An isoleucine, exposed on a β-strand, lay within the site addressed by a 94-residue minibinder on the DUF1579 domain-containing protein from a Gemmatimonadota bacterium. All structures and binding effects described here were predicted, and experiments might show otherwise.

Target sequence: MAKSTFRPGPPPKSWTRTYEASGENVKYTDSLVDADGKAEVSEWTGSYDGKDHPFAGSPDYDAQAVKASNPFRATFTLKKAGKVVGTGTRVLSRDGKVMTIRLKLTNAKGQTFNNIRVFEKR

Starting binder sequence: SVEAETLVVYSNIPKAKDGKTKTARIVGGWLFINVNDGDGEVYLMIDLGANLETVYKALEAVYEESKDDEDEKDFAEALKAILEKLKELIEAQQ

The binder's first strand made backbone hydrogen bonds with target Arg17, Tyr19, Glu120 and Arg122. Binder Tyr10, Leu59, Phe75 and Leu79 gathered around that isoleucine, Ile116, while the third and fourth strands covered a proline-rich target loop. Each mutant was compared with the template, meaning the best design up to that point.

Ala4→Asp/Ser11→Ala left predicted affinity about the same. Binder Ala4 had bonded to the backbone of target Arg17 and touched Phe119; in a shifted pose, the aspartate instead met target Thr16 and hydrogen-bonded to Thr18. Binder position 11 exchanged contact with target Pro8 for backbone bonds to Asn115 and Ile116. Gains and losses may have balanced, and neither swap was kept.

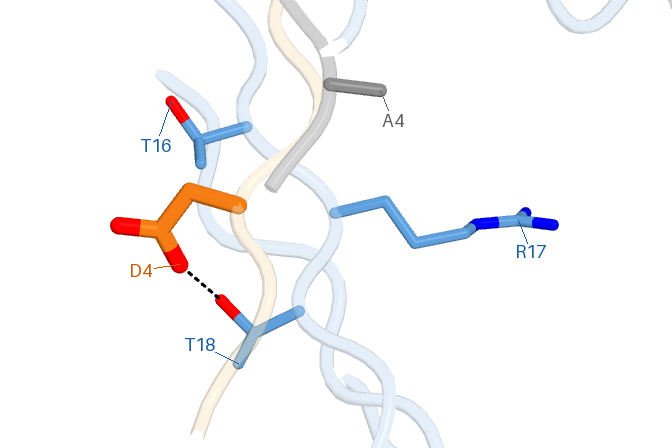
Ala4→Asp near target Thr16, Arg17 and Thr18, with the old binder laid onto the new pose (old side chain gray, new orange, target blue). The close-ups each come from a single predicted structure, whose polar contacts are dashed; the text counts only contacts that most of the models share.

With Glu5→Pro, computed binding went down sharply. The glutamate had formed a backbone hydrogen bond with target Glu120 and a salt bridge with Arg122, whereas the mutant could not be placed reliably. Proline lacks both the charge and an amide hydrogen, so it probably disrupted strand pairing.

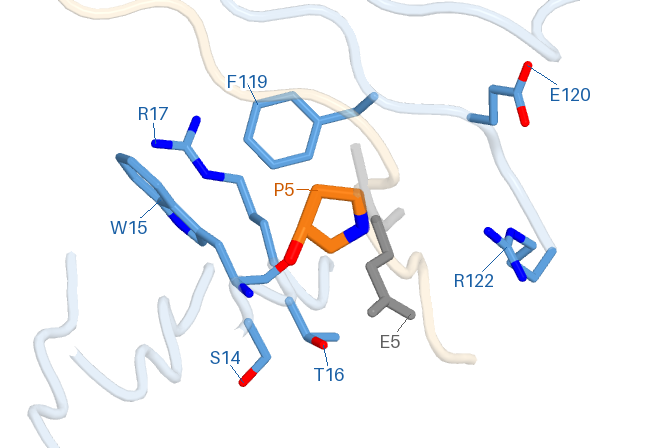
Glu5→Pro with target Trp15, Glu120 and Arg122.

Predicted affinity was far lower for Tyr10→Arg. The tyrosine had rested against target Asn114 and Ile116, and no dependable binding mode emerged after the swap. A charged side chain was presumably ill suited to the nonpolar surface of the isoleucine.

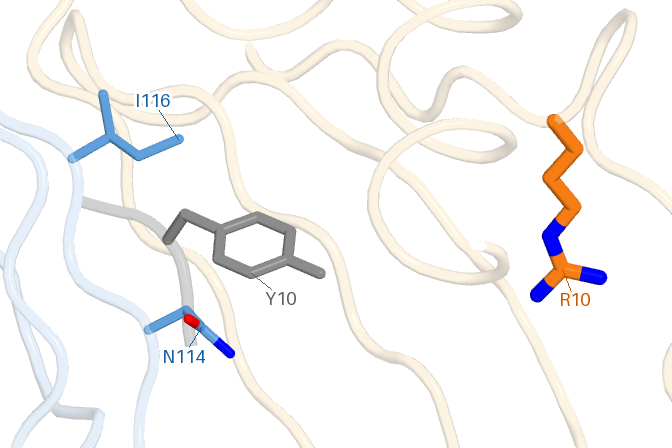
Tyr10→Arg laid onto the earlier pose, beside target Asn114 and Ile116.

Leu59→Ala/Glu72→Asn decreased predicted affinity. Binder Leu59 had contacted target Ile116, and binder Glu72 had formed a salt bridge with target Arg102. The mutant's placement was uncertain, and the loss of hydrophobic bulk, of charge or of both could have been responsible.

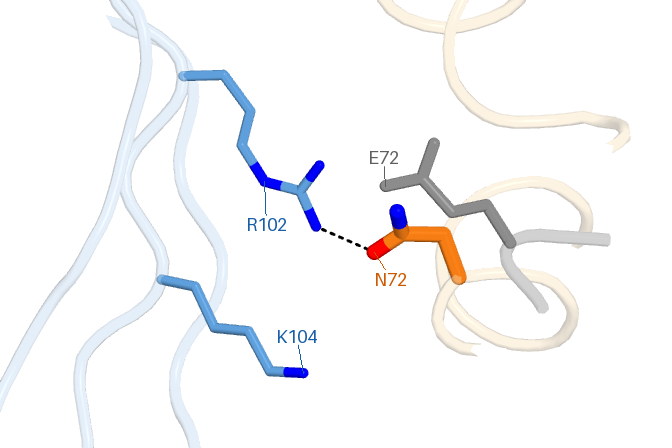
Glu72→Asn near target Arg102 and Lys104.

After Val62→Lys/Glu65→Trp, the modelled interface deteriorated greatly. The valine had only grazed target Thr100, Arg102 and Ile116, while the glutamate had paired with target Arg73. No reliable complex was obtained, but adding a positive charge and removing a negative one near two arginines was plausibly unfavorable.

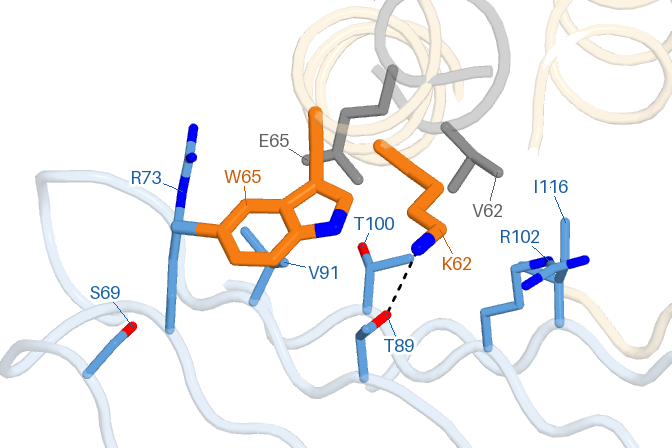
Val62→Lys/Glu65→Trp with target Arg73, Thr100, Arg102 and Ile116.

Ala4→Phe increased predicted affinity, and this mutant became the template. The backbone bond to target Arg17 persisted, and where alanine had packed only against Phe119, phenylalanine also reached target Tyr19, Leu92, Met99, Glu120 and Lys121. The ring appeared to fill a largely hydrophobic pocket. Farther along the strand, binder Asn12 gained a backbone bond to target Asn114.

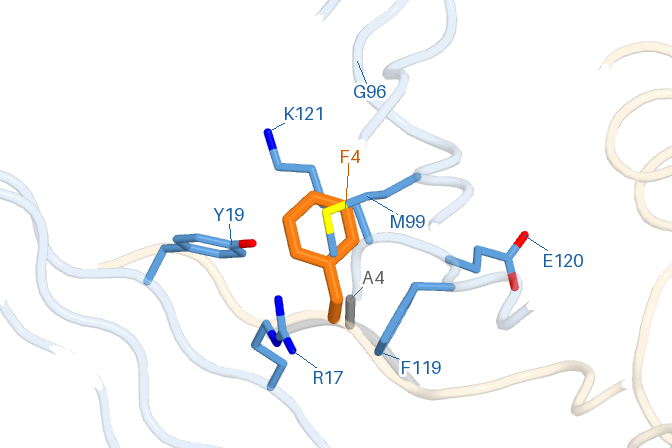
Ala4→Phe among target Tyr19, Met99, Phe119 and Lys121.

For Leu7→Val/Phe75→His, computed binding went down steeply. The leucine had paired with the backbone of target Val118 and touched Glu120, and the phenylalanine had covered target Arg102, Asn114 and Ile116. The more polar histidine may have covered that patch poorly, although the mutant had no trustworthy pose and this comparison could not separate the swaps.

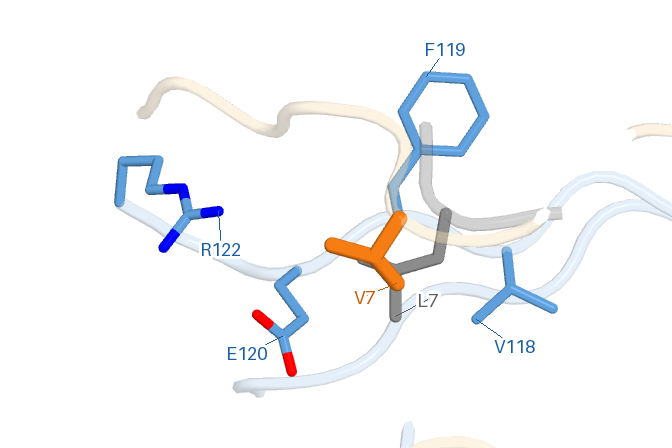
Leu7→Val beside target Val118, Phe119 and Glu120.

Ser1→Trp/Tyr10→Val made no appreciable difference to predicted affinity and was not carried forward. Tryptophan lay against target Thr18 and Glu20, which serine had only brushed. Binder Val10 lost a backbone bond to target Asn115 but preserved both pairing and packing with Ile116, suggesting that a branched nonpolar side chain could stand in for the ring.

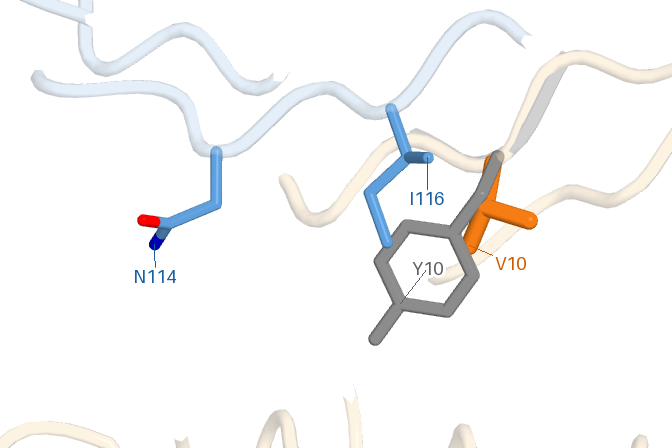
Tyr10→Val next to target Asn114 and Ile116.

Predicted affinity was lower with Tyr10→Lys/Leu59→Phe. Lysine gave up the tyrosine's contacts with target Asn115 and Ile116 and touched Phe6 instead, and binder Asn12 lost its backbone bond to target Asn114. Binder Phe59 retained contact with target Ile116 and added Val118. As with arginine, a positive charge at binder position 10 may have unsettled the strand, though it was not tested alone here.

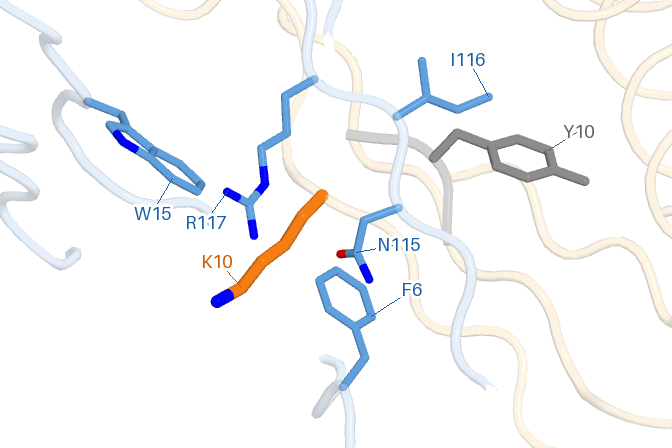
Tyr10→Lys near target Phe6, Asn115 and Ile116, with the old binder laid onto the new pose.

With Leu7→Val/Arg25→Lys, the modelled interface improved greatly, and both swaps entered the template. Valine kept the leucine's contacts with target Val118 and Glu120 and added Phe119, while binder position 25 had no persistent contact before or after. New hydrogen bonds joined binder Thr6 to target Arg117 and binder Asn51 to target Glu120. Valine's preference for strands may have helped, although the lysine could also have contributed. The result pointed to Phe75→His as the likelier cause of the earlier loss involving Leu7→Val.

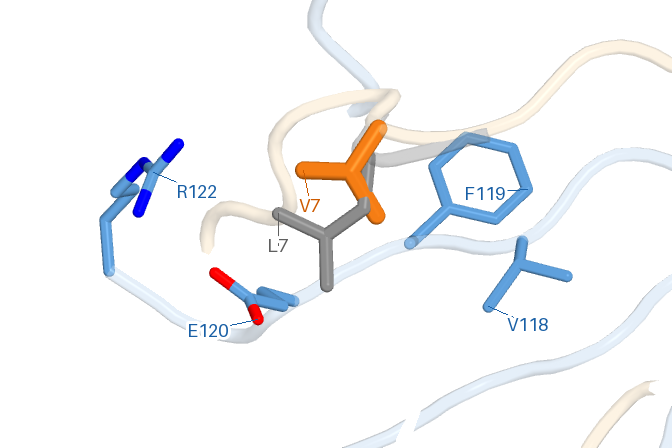
Leu7→Val with target Val118, Phe119, Glu120 and Arg122.

Met45→Asn caused a large decrease in predicted affinity. In this template the methionine had no stable target contact, whereas asparagine touched target Pro11. Elsewhere, binder Thr6 lost its bond to target Arg117, and binder Val7 lost contact with target Phe119. The local contacts did not explain the drop; methionine may have supported the binder's own fold.

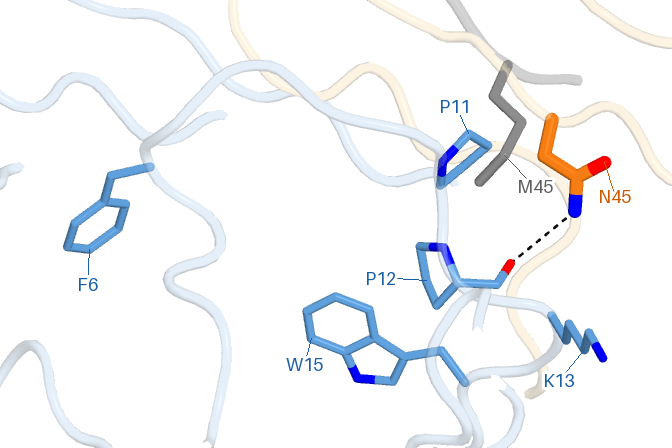
Met45→Asn near target Phe6, Pro11, Pro12 and Trp15.

Computed binding went down markedly for Ala50→His/Phe75→Ser. Histidine gained a hydrogen bond to target Glu120, which alanine had scarcely reached. Serine, however, kept only target Asn114 among the phenylalanine's partners, losing Arg102 and Ile116. Both mutants lacking binder Phe75 were thus consistent with a need for a large nonpolar group there, though each carried a second swap.

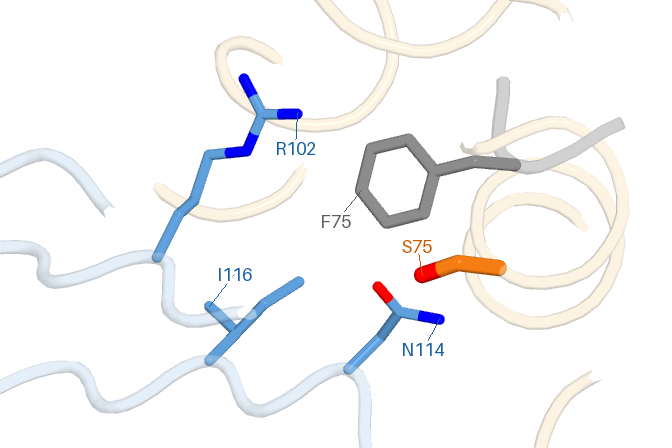
Phe75→Ser opposite target Arg102, Asn114 and Ile116.

The Glu5→Leu/Asn51→Tyr mutant had much lower predicted affinity. Leucine maintained pairing with target Glu120 and packing against Arg122, but lost the glutamate's hydrogen bond to the backbone of target Trp15. Tyrosine bonded to target Glu120 in place of the asparagine's backbone, while binder Val7 stopped packing against target Phe119 and Glu120. Either the missing polar group or crowding by the new ring might have been at fault.

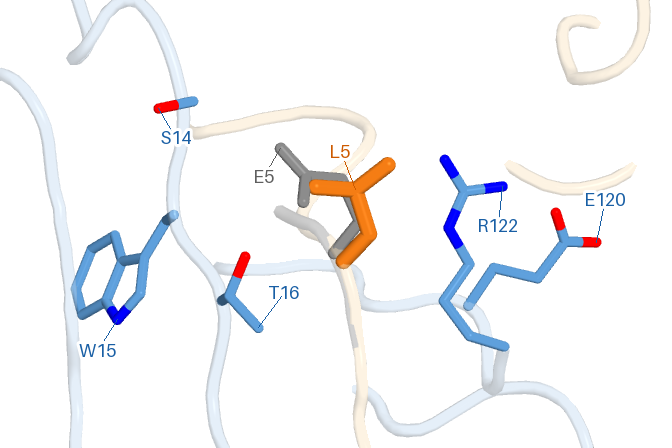
Glu5→Leu among target Trp15, Glu120 and Arg122.

Val7→His/Val62→Tyr made the modelled interface deteriorate severely. Histidine kept the backbone pairing and hydrogen-bonded to target Glu120, but no longer packed against Val118 or Phe119. Tyrosine reached target Thr89 and Val91 while relinquishing Ile116. The new polar bonds apparently did not compensate for lost nonpolar packing and for hydrogen bonds lost at binder Thr6 and Asn51.

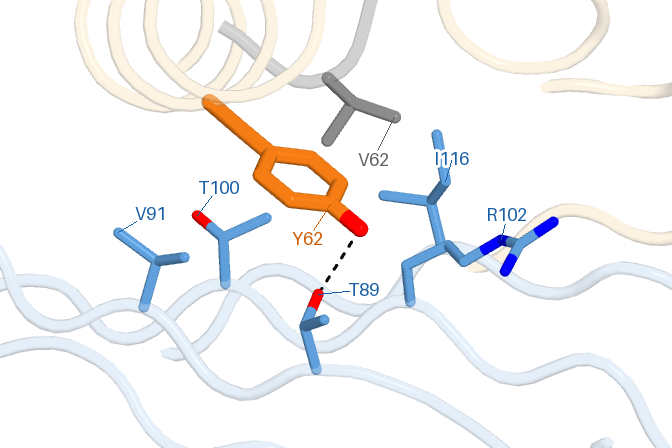
Val62→Tyr with target Thr89, Val91, Arg102 and Ile116.

Predicted affinity decreased strongly with Phe4→Arg/Ala58→Asn. The phenylalanine had occupied the pocket lined by target Tyr19, Leu92, Met99 and Phe119, and the alanine had sat against target Val118. Both swaps put polar groups at nonpolar contacts, which may explain why the mutant found no well-defined position.

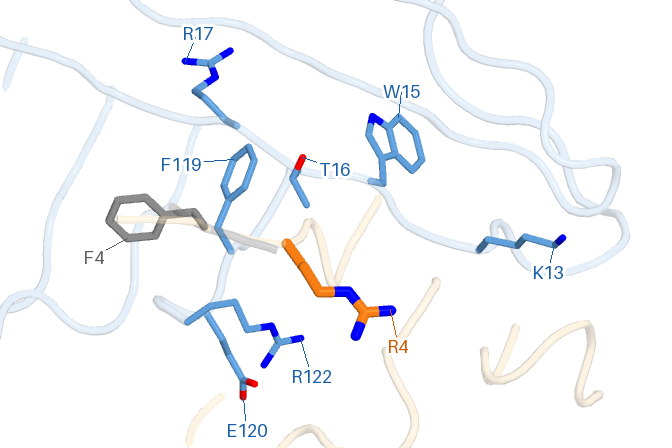
Phe4→Arg laid onto the earlier pose, near target Trp15, Arg17 and Phe119.

Val2→Asp/Tyr10→Ala gave far lower predicted affinity. Aspartate kept the valine's backbone bond to target Tyr19 and added a salt bridge to Lys121. Alanine, like tyrosine, still paired with and touched target Ile116. These contacts offered no clear explanation, although a methyl group may have buried the isoleucine less fully than tyrosine or valine.

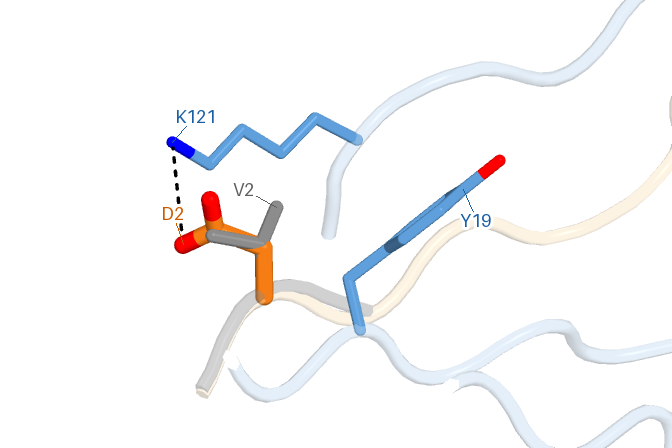
Val2→Asp beside target Tyr19 and Lys121.

Following Asn12→Leu/Trp30→Phe, computed binding went down substantially. Leucine preserved the backbone bond to target Asn114 but not the asparagine's packing against it. The tryptophan had rested on target Pro11, whereas phenylalanine merely skimmed Lys13. Prolines stack well on broad aromatic rings, so losing the indole was a plausible cause, though neither swap was isolated.

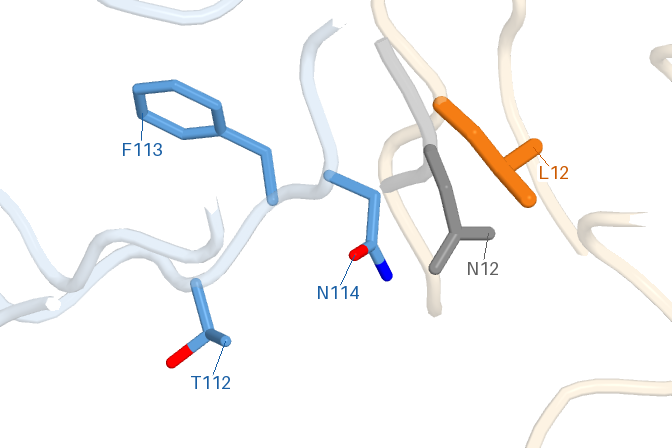
Asn12→Leu alongside target Thr112, Phe113 and Asn114.

Val2→Asp/Ala24→Gln gave far higher predicted affinity, and both swaps were kept. Aspartate again added a salt bridge with target Lys121 to the valine's contacts, while binder position 24 made no lasting contact in either form. Binder Glu5 gained a hydrogen bond to target Thr16 and binder Trp30 reached target Pro12, although some packing elsewhere was lost. The salt bridge may have helped, but an indirect effect of glutamine could not be excluded. In hindsight, Tyr10→Ala was the likelier liability in the earlier Val2→Asp mutant.

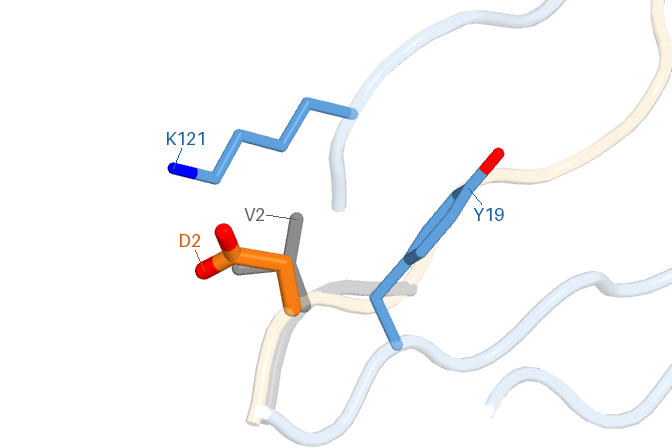
Val2→Asp with target Tyr19 and Lys121.

This last mutant was the best design overall. It carried Val2→Asp/Ala4→Phe/Leu7→Val/Ala24→Gln/Arg25→Lys and had a confidently modelled interface, with predicted affinity far higher than at the start.

Final binder sequence: SDEFETVVVYSNIPKAKDGKTKTQKIVGGWLFINVNDGDGEVYLMIDLGANLETVYKALEAVYEESKDDEDEKDFAEALKAILEKLKELIEAQQ

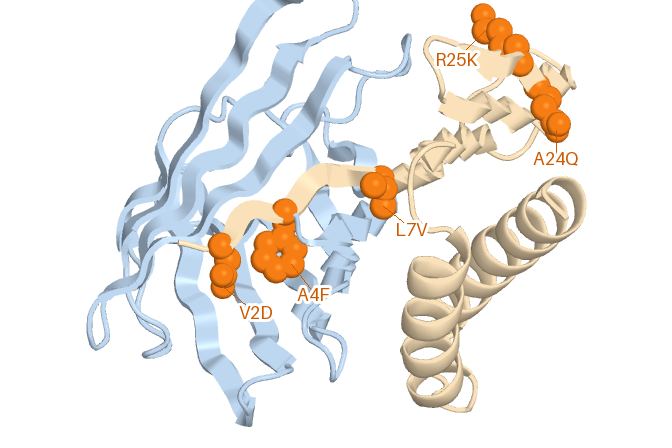
The final complex, with the target pale blue, the binder pale orange and side chains that differ from the start as orange spheres.

Overall, the predictions favored a binder strand paired along its backbone with target residues 15–19 and 114–122. On that strand they favored phenylalanine at position 4 for the pocket by target Leu92 and Met99, the only gain traced to a single swap. The best designs also had valine at 7, a hydrogen-bonding glutamate at 5 and, finally, aspartate at 2 facing target Lys121. Around target Ile116, the models appeared to prefer substantial hydrophobic cover from the binder: tyrosine or valine at 10, leucine at 59 and phenylalanine at 75. Binder Trp30 and Met45 by the proline-rich loop, and binder Glu65 opposite target Arg73, also seemed worth preserving. The predictions disfavored proline at binder position 5, positive charge at 4, 10 or 62, and small or polar replacements for the large hydrophobic residues, even when the mutant gained a hydrogen bond or salt bridge elsewhere.